The target is a Sigma-70-like protein from Pseudonocardia, or possibly one domain of it.

Target sequence: MVPGARELAGLLRGIRGGDLDALRRLYDATGALVFGTLFTALQDQDRATEATERCFLWLWRTAPSVDSGHPCALTFLLRAVRRELADPPPEP

Starting nanobody, numbered sequentially along the chain: DVQLVESGGGLVQAGGSLRLSCAASGFTFRYAVMYWGRQAPGKGREWVSDIDPDTGDTYYASSVKGRFTISRDNAKNTLYLQMNNLKPEDTALYYCVKFFIRDGQLLQVWGQGTQVTVSS

All structures and binding effects described here come from computation, not experiment.

The first variant combines p.Asp52Ser, p.Tyr59His, p.Ile101Trp and p.Gly104Ile, and scores below the starting nanobody, which remains the incumbent. Originally, binder Asp52 forms a salt bridge with target Arg83, Tyr59 rests on target Arg61, and Ile101 in CDR3 fits against target Tyr27, Thr49, Thr52 and Glu53. The variant cannot be placed reliably, so charge loss and crowding are only possible causes.

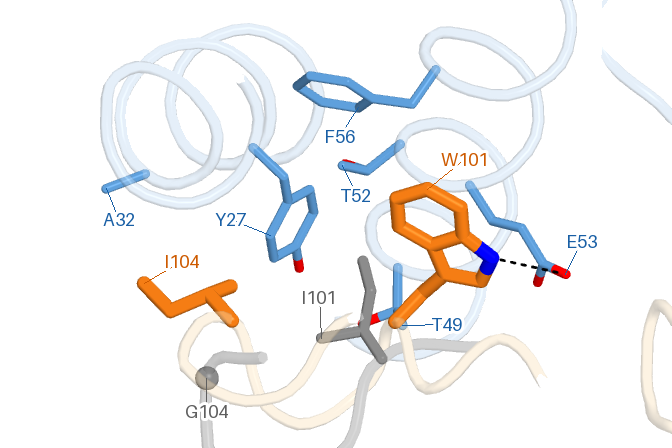
Swaps p.Ile101Trp and p.Gly104Ile near target Tyr27 and Glu53, with old side chains gray, new ones orange and target residues blue. Each close-up shows one of several predicted models, with close polar atoms joined by dashes; some don't hold up in repeat predictions, and the text doesn't count them.

Pairing p.Phe99Ile with p.Gln108Asn improves predicted binding, and both are carried forward. In CDR3, Phe99 contacts target Leu23, Phe56 and Leu57, whereas Ile99 contacts Glu53 and Leu57. Binder Asn108 settles against target Leu20, which glutamine only grazes, perhaps offsetting the lost ring.

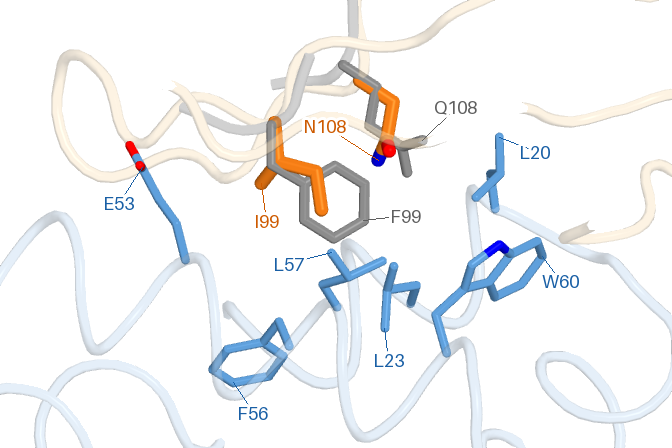
Swaps p.Phe99Ile and p.Gln108Asn near target Leu20, Leu23 and Leu57.

With p.Asp54Val and p.Leu106Ile, computed binding goes down sharply. The incumbent's Asp54 in CDR2 only brushes target Arg54, while its Leu106 in CDR3 occupies a hydrophobic patch of target Leu23, Tyr27 and Phe56. No dependable model shows which swap is responsible.

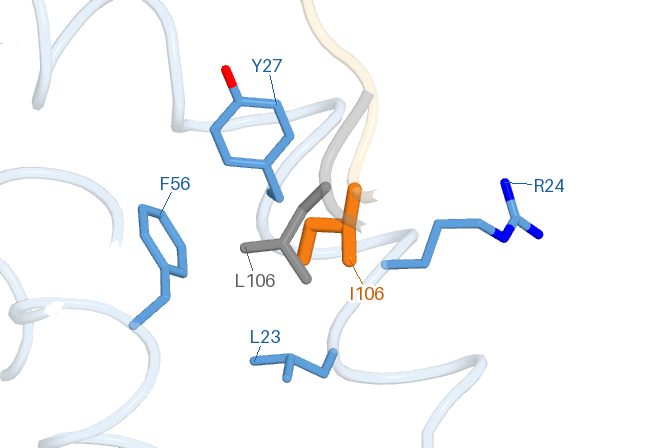
Swap p.Leu106Ile beside target Leu23, Tyr27 and Phe56.

The variant carrying p.Asp52Trp, p.Thr55Lys and p.Asn108Trp comes out behind in the prediction. Binder Trp52 covers target Arg54, Leu57 and Trp58, where aspartate makes little contact; Lys55 pairs with target Asp87; and Trp108 extends to target Leu23. However, the nanobody shifts, and its residues 33 and 99 lose target Glu53 while Asp50 loses target Leu57, possibly outweighing those gains.

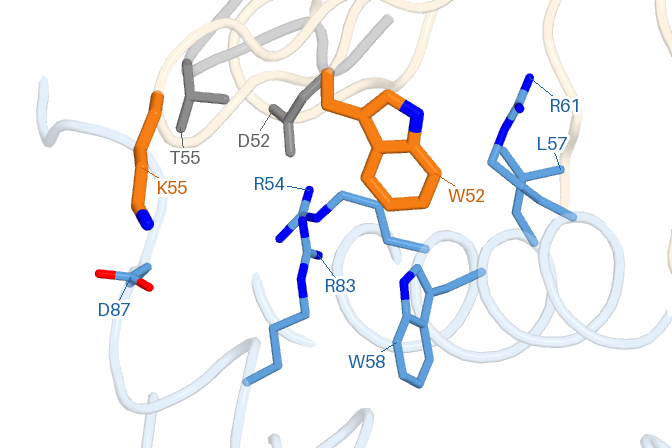
Swaps p.Asp52Trp and p.Thr55Lys near target Arg54, Trp58 and Asp87.

Together, p.Asp52Pro, p.Phe100Tyr, p.Gly104Asp and p.Leu106Gln are predicted to be strongly deleterious. Of the replaced residues, only Leu106 is well packed against the target. A polar amide may suit its hydrophobic patch poorly, although the variant's placement is uncertain.

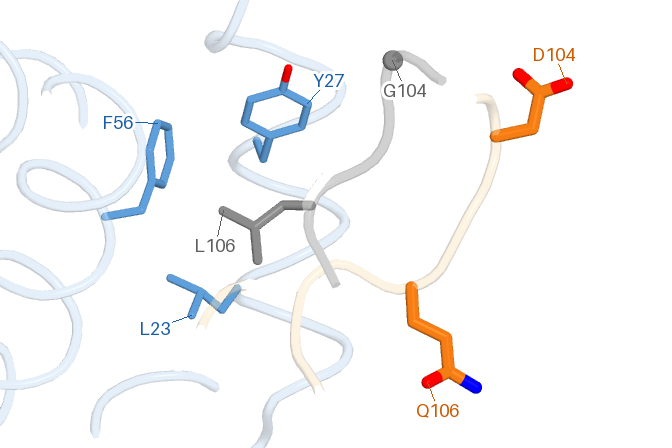
Swaps p.Leu106Gln and p.Gly104Asp, overlaid on the incumbent's pose, near target Leu23, Tyr27 and Phe56.

Combining p.Ile99Phe with p.Leu106Ile greatly reduces predicted binding. The incumbent's Ile99 lies against target Glu53 and Leu57, and its Leu106 against the neighboring patch. Both replacements stay hydrophobic, suggesting a problem of shape, but no reliable complex confirms this.

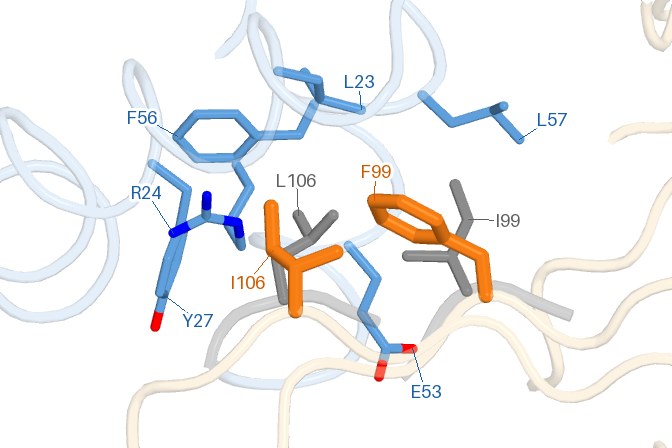
Swaps p.Leu106Ile and p.Ile99Phe near target Leu23, Phe56 and Leu57.

The p.Ile101Leu and p.Gln105Arg variant scores far below the incumbent. Binder Ile101 meets target Tyr27 and Thr52 and makes a backbone hydrogen bond to Glu53, while binder Gln105 is peripheral. Altered branching could disturb that fit, though the new contacts cannot be established.

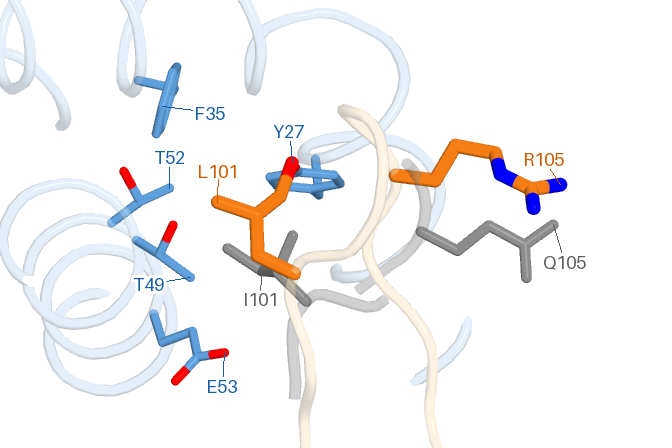
Swaps p.Ile101Leu and p.Gln105Arg near target Tyr27, Thr52 and Glu53.

After p.Thr55Lys and p.Lys98Asp, predicted binding is essentially unchanged, and neither is kept. Unlike threonine, Lys55 in CDR2 hydrogen-bonds to the target backbone at Asp87 and Pro88. Meanwhile, CDR3 loses the salt bridge from Lys98 to target Glu53. The effects may cancel, or both may be small.

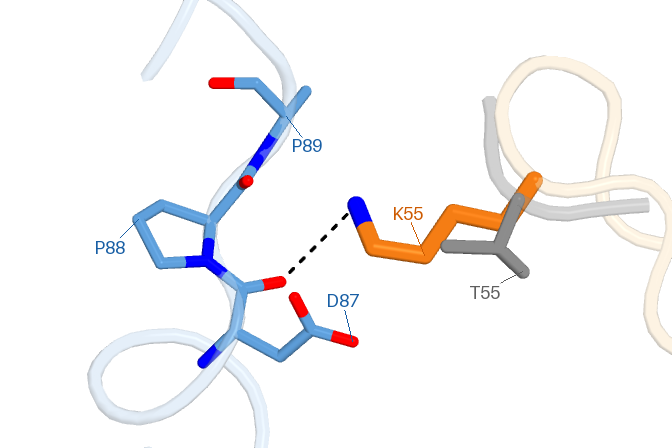
Swap p.Thr55Lys beside target Asp87, Pro88 and Pro89.

Computed binding goes down steeply with p.Val33Trp, p.Asp50Gln, p.Gly104Met and p.Leu106Tyr. Val33 in CDR1 sits against target Glu53, Arg54 and Leu57, and binder Asp50 pairs with target Arg61. Large rings at already packed positions and a lost salt bridge are plausible costs, without a trustworthy structure to check them.

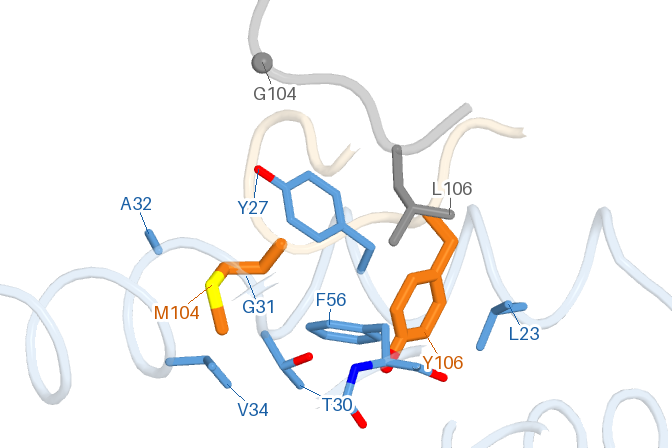
Swaps p.Leu106Tyr and p.Gly104Met, overlaid on the incumbent's pose, near target Leu23, Tyr27 and Phe56.

The pair p.Ile101Tyr and p.Gln105Trp is predicted to be about neutral, so the incumbent stays. Binder Tyr101 keeps the backbone bond to target Glu53 and reaches Phe35 and Thr49, but leaves Tyr27. Binder Trp105 remains marginal. Elsewhere, binder Leu106 loses target Leu23 and Asn108 loses target Leu20, perhaps balancing the new packing.

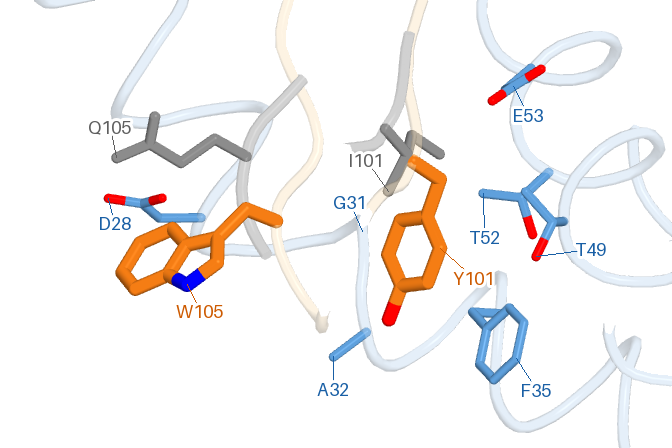
Swaps p.Ile101Tyr and p.Gln105Trp near target Asp28, Phe35 and Thr49.

A variant with p.Val33Ala, p.Ile99Phe, p.Leu106Ile and p.Asn108Gln comes out ahead in the prediction and becomes the incumbent. Binder Ala33 and Ile106 retain their predecessors' contacts. Phe99 spans target Leu23, Phe56, Leu57 and Trp60, Gln108 adds target Leu23 and Trp60, and binder Tyr31 engages target Arg54, Pro89 and Pro90. The same swaps at 99 and 106 fare badly on their own, so Ala33, Gln108 or both make the difference. The smaller alanine may let the nanobody seat more closely.

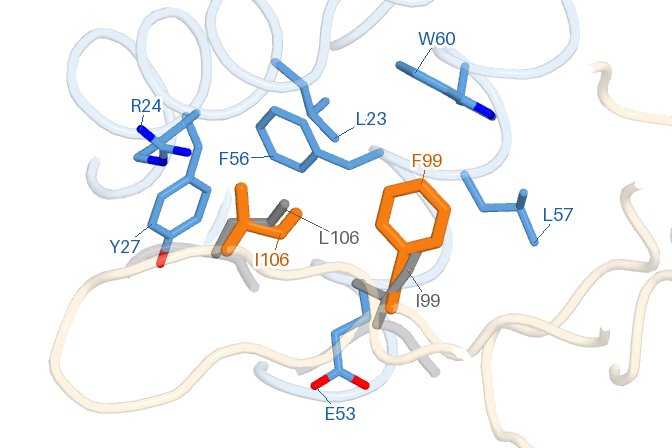
Swaps p.Leu106Ile and p.Ile99Phe near target Leu23, Tyr27, Phe56 and Trp60.

Introducing p.Arg30Gly, p.Phe99Leu and p.Gln108Ser reduces predicted binding substantially. Binder position 30 has no stable contact either way. Leu99 retains only target Leu57, and Ser108 scarcely reaches target Leu20, suggesting that the smaller side chains leave hydrophobic surface uncovered.

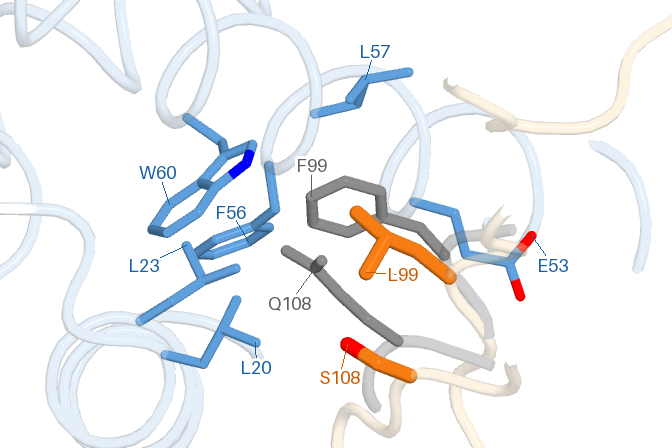
Swaps p.Phe99Leu and p.Gln108Ser near target Leu20, Leu57 and Trp60.

With p.Phe99Tyr and p.Gln108Leu, the design comes out far behind in the prediction. Both original residues contact target Leu23 and Trp60. A hydroxyl may be hard to bury there, or leucine may fit less well than glutamine; the modelled complex is too uncertain to tell.

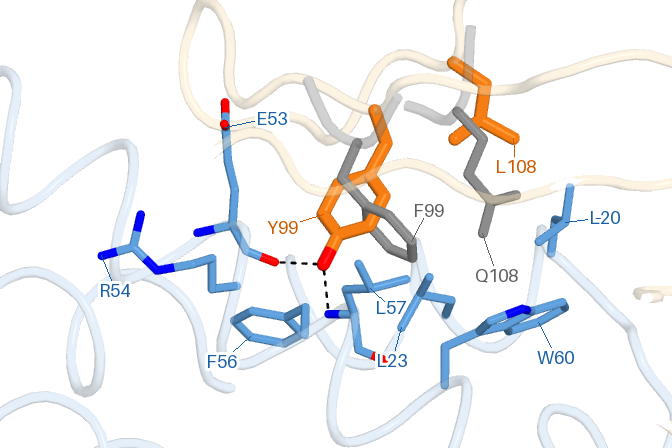
Swaps p.Phe99Tyr and p.Gln108Leu near target Leu23, Phe56 and Trp60.

The combination of p.Met34Val, p.Asp54Trp and p.Tyr59Trp scores far below the incumbent. Binder position 54 trades a salt bridge with target Arg54 for contacts with Asp87 and Pro90. Trp59 stays on target Arg61 but loses tyrosine's hydrogen bond to Arg83, while binder position 34 remains marginal. Those polar losses may contribute, as may binder Gln108 leaving target Leu23.

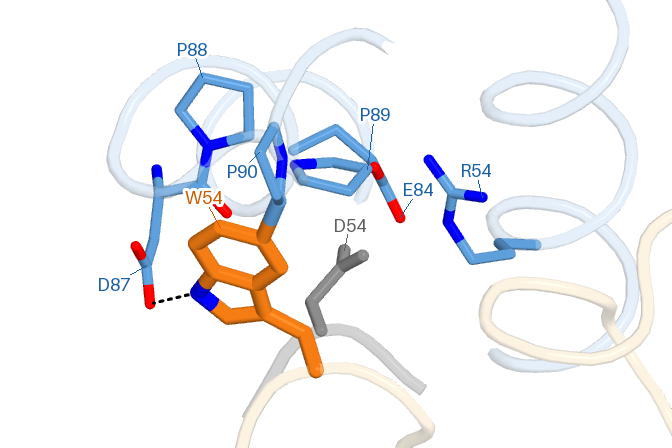
Swap p.Asp54Trp beside target Arg54, Asp87, Pro89 and Pro90.

Computed binding goes up with p.Tyr31Arg, p.Asp54Val and p.Phe100Leu, and all are carried forward. Arg31 in CDR1 keeps the backbone bond to target Arg54 and adds a salt bridge with Glu50, despite the like charge of nearby target Arg47. Binder Val54 gives up aspartate's bridge to target Arg54, but avoids repulsion from Glu84 and lies along the target's Asp87, Pro88 and Pro89 loop. Binder position 100 still only skims target Glu53, so the other two swaps are likelier contributors.

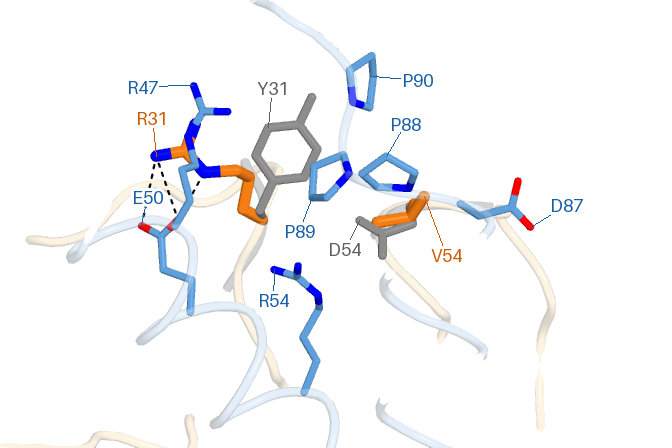
Swaps p.Tyr31Arg and p.Asp54Val near target Arg47, Glu50, Arg54 and Pro89.

Adding p.Tyr35Phe and p.Gly104Phe leaves predicted binding about unchanged, and neither is retained. Phe35 in CDR1 preserves packing against target Leu57 and Trp60 without the hydrogen bond to Trp60, suggesting that the ring matters more than the hydroxyl. Binder Phe104, like glycine, hardly engages target Tyr27 and Asp28.

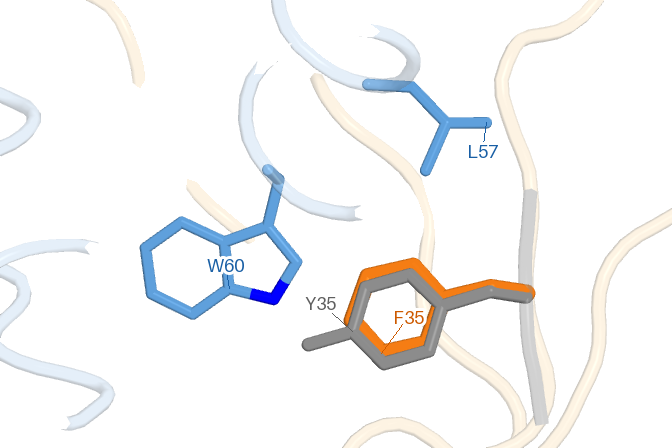
Swap p.Tyr35Phe beside target Leu57 and Trp60.

Jointly, p.Thr28Lys, p.Asp57Gln, p.Phe99Ile and p.Gly104Asp are predicted to be deleterious. Binder positions 28 and 57 stay peripheral, and Asp104 gains a hydrogen bond to target Tyr27. Ile99, however, gives up target Leu23, Phe56 and Trp60, and binder Arg31 and Val54 lose target Pro89. Reduced packing probably contributes, although isoleucine's earlier success alongside Asn108 suggests that its effect depends on context.

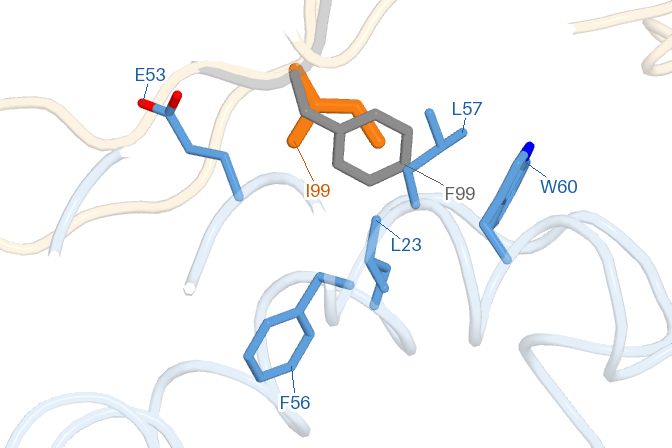
Swap p.Phe99Ile beside target Leu23, Glu53, Phe56, Leu57 and Trp60.

The best design overall differs from the start by p.Tyr31Arg, p.Val33Ala, p.Asp54Val, p.Phe100Leu and p.Leu106Ile. It comes out far ahead of the start in the prediction, with a confidently modelled interface.

Final sequence: DVQLVESGGGLVQAGGSLRLSCAASGFTFRRAAMYWGRQAPGKGREWVSDIDPVTGDTYYASSVKGRFTISRDNAKNTLYLQMNNLKPEDTALYYCVKFLIRDGQILQVWGQGTQVTVSS

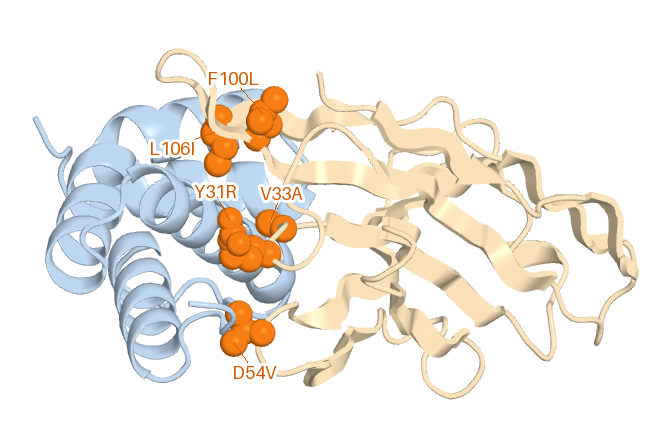
The final complex, with the target pale blue, the binder pale orange and side chains that differ from the start as orange spheres.

The predictions favor a binder whose CDR3 covers the target's hydrophobic helical surface: Phe99 on target Leu23, Phe56, Leu57 and Trp60, Ile101 and Ile106 around target Tyr27, and Gln108 reaching target Leu20. In CDR1, they favor a small Ala33, an aromatic ring at 35 and a positive Arg31 facing target Glu50. In CDR2, the best design keeps acidic Asp50 and Asp52 opposite target Arg61 and Arg83, Tyr59 on target Arg61, and a compact, nonpolar Val54 against the target's proline-rich loop.

The predictions disfavor variants with leucine or tyrosine at binder position 99, glutamine or tyrosine at 106, leucine at 101, or tryptophan at 33, 52, 54 or 101. Every variant changes several residues, so these preferences apply to combinations: Phe99, Ile106 and Val54 each also appear in variants with much weaker predicted binding.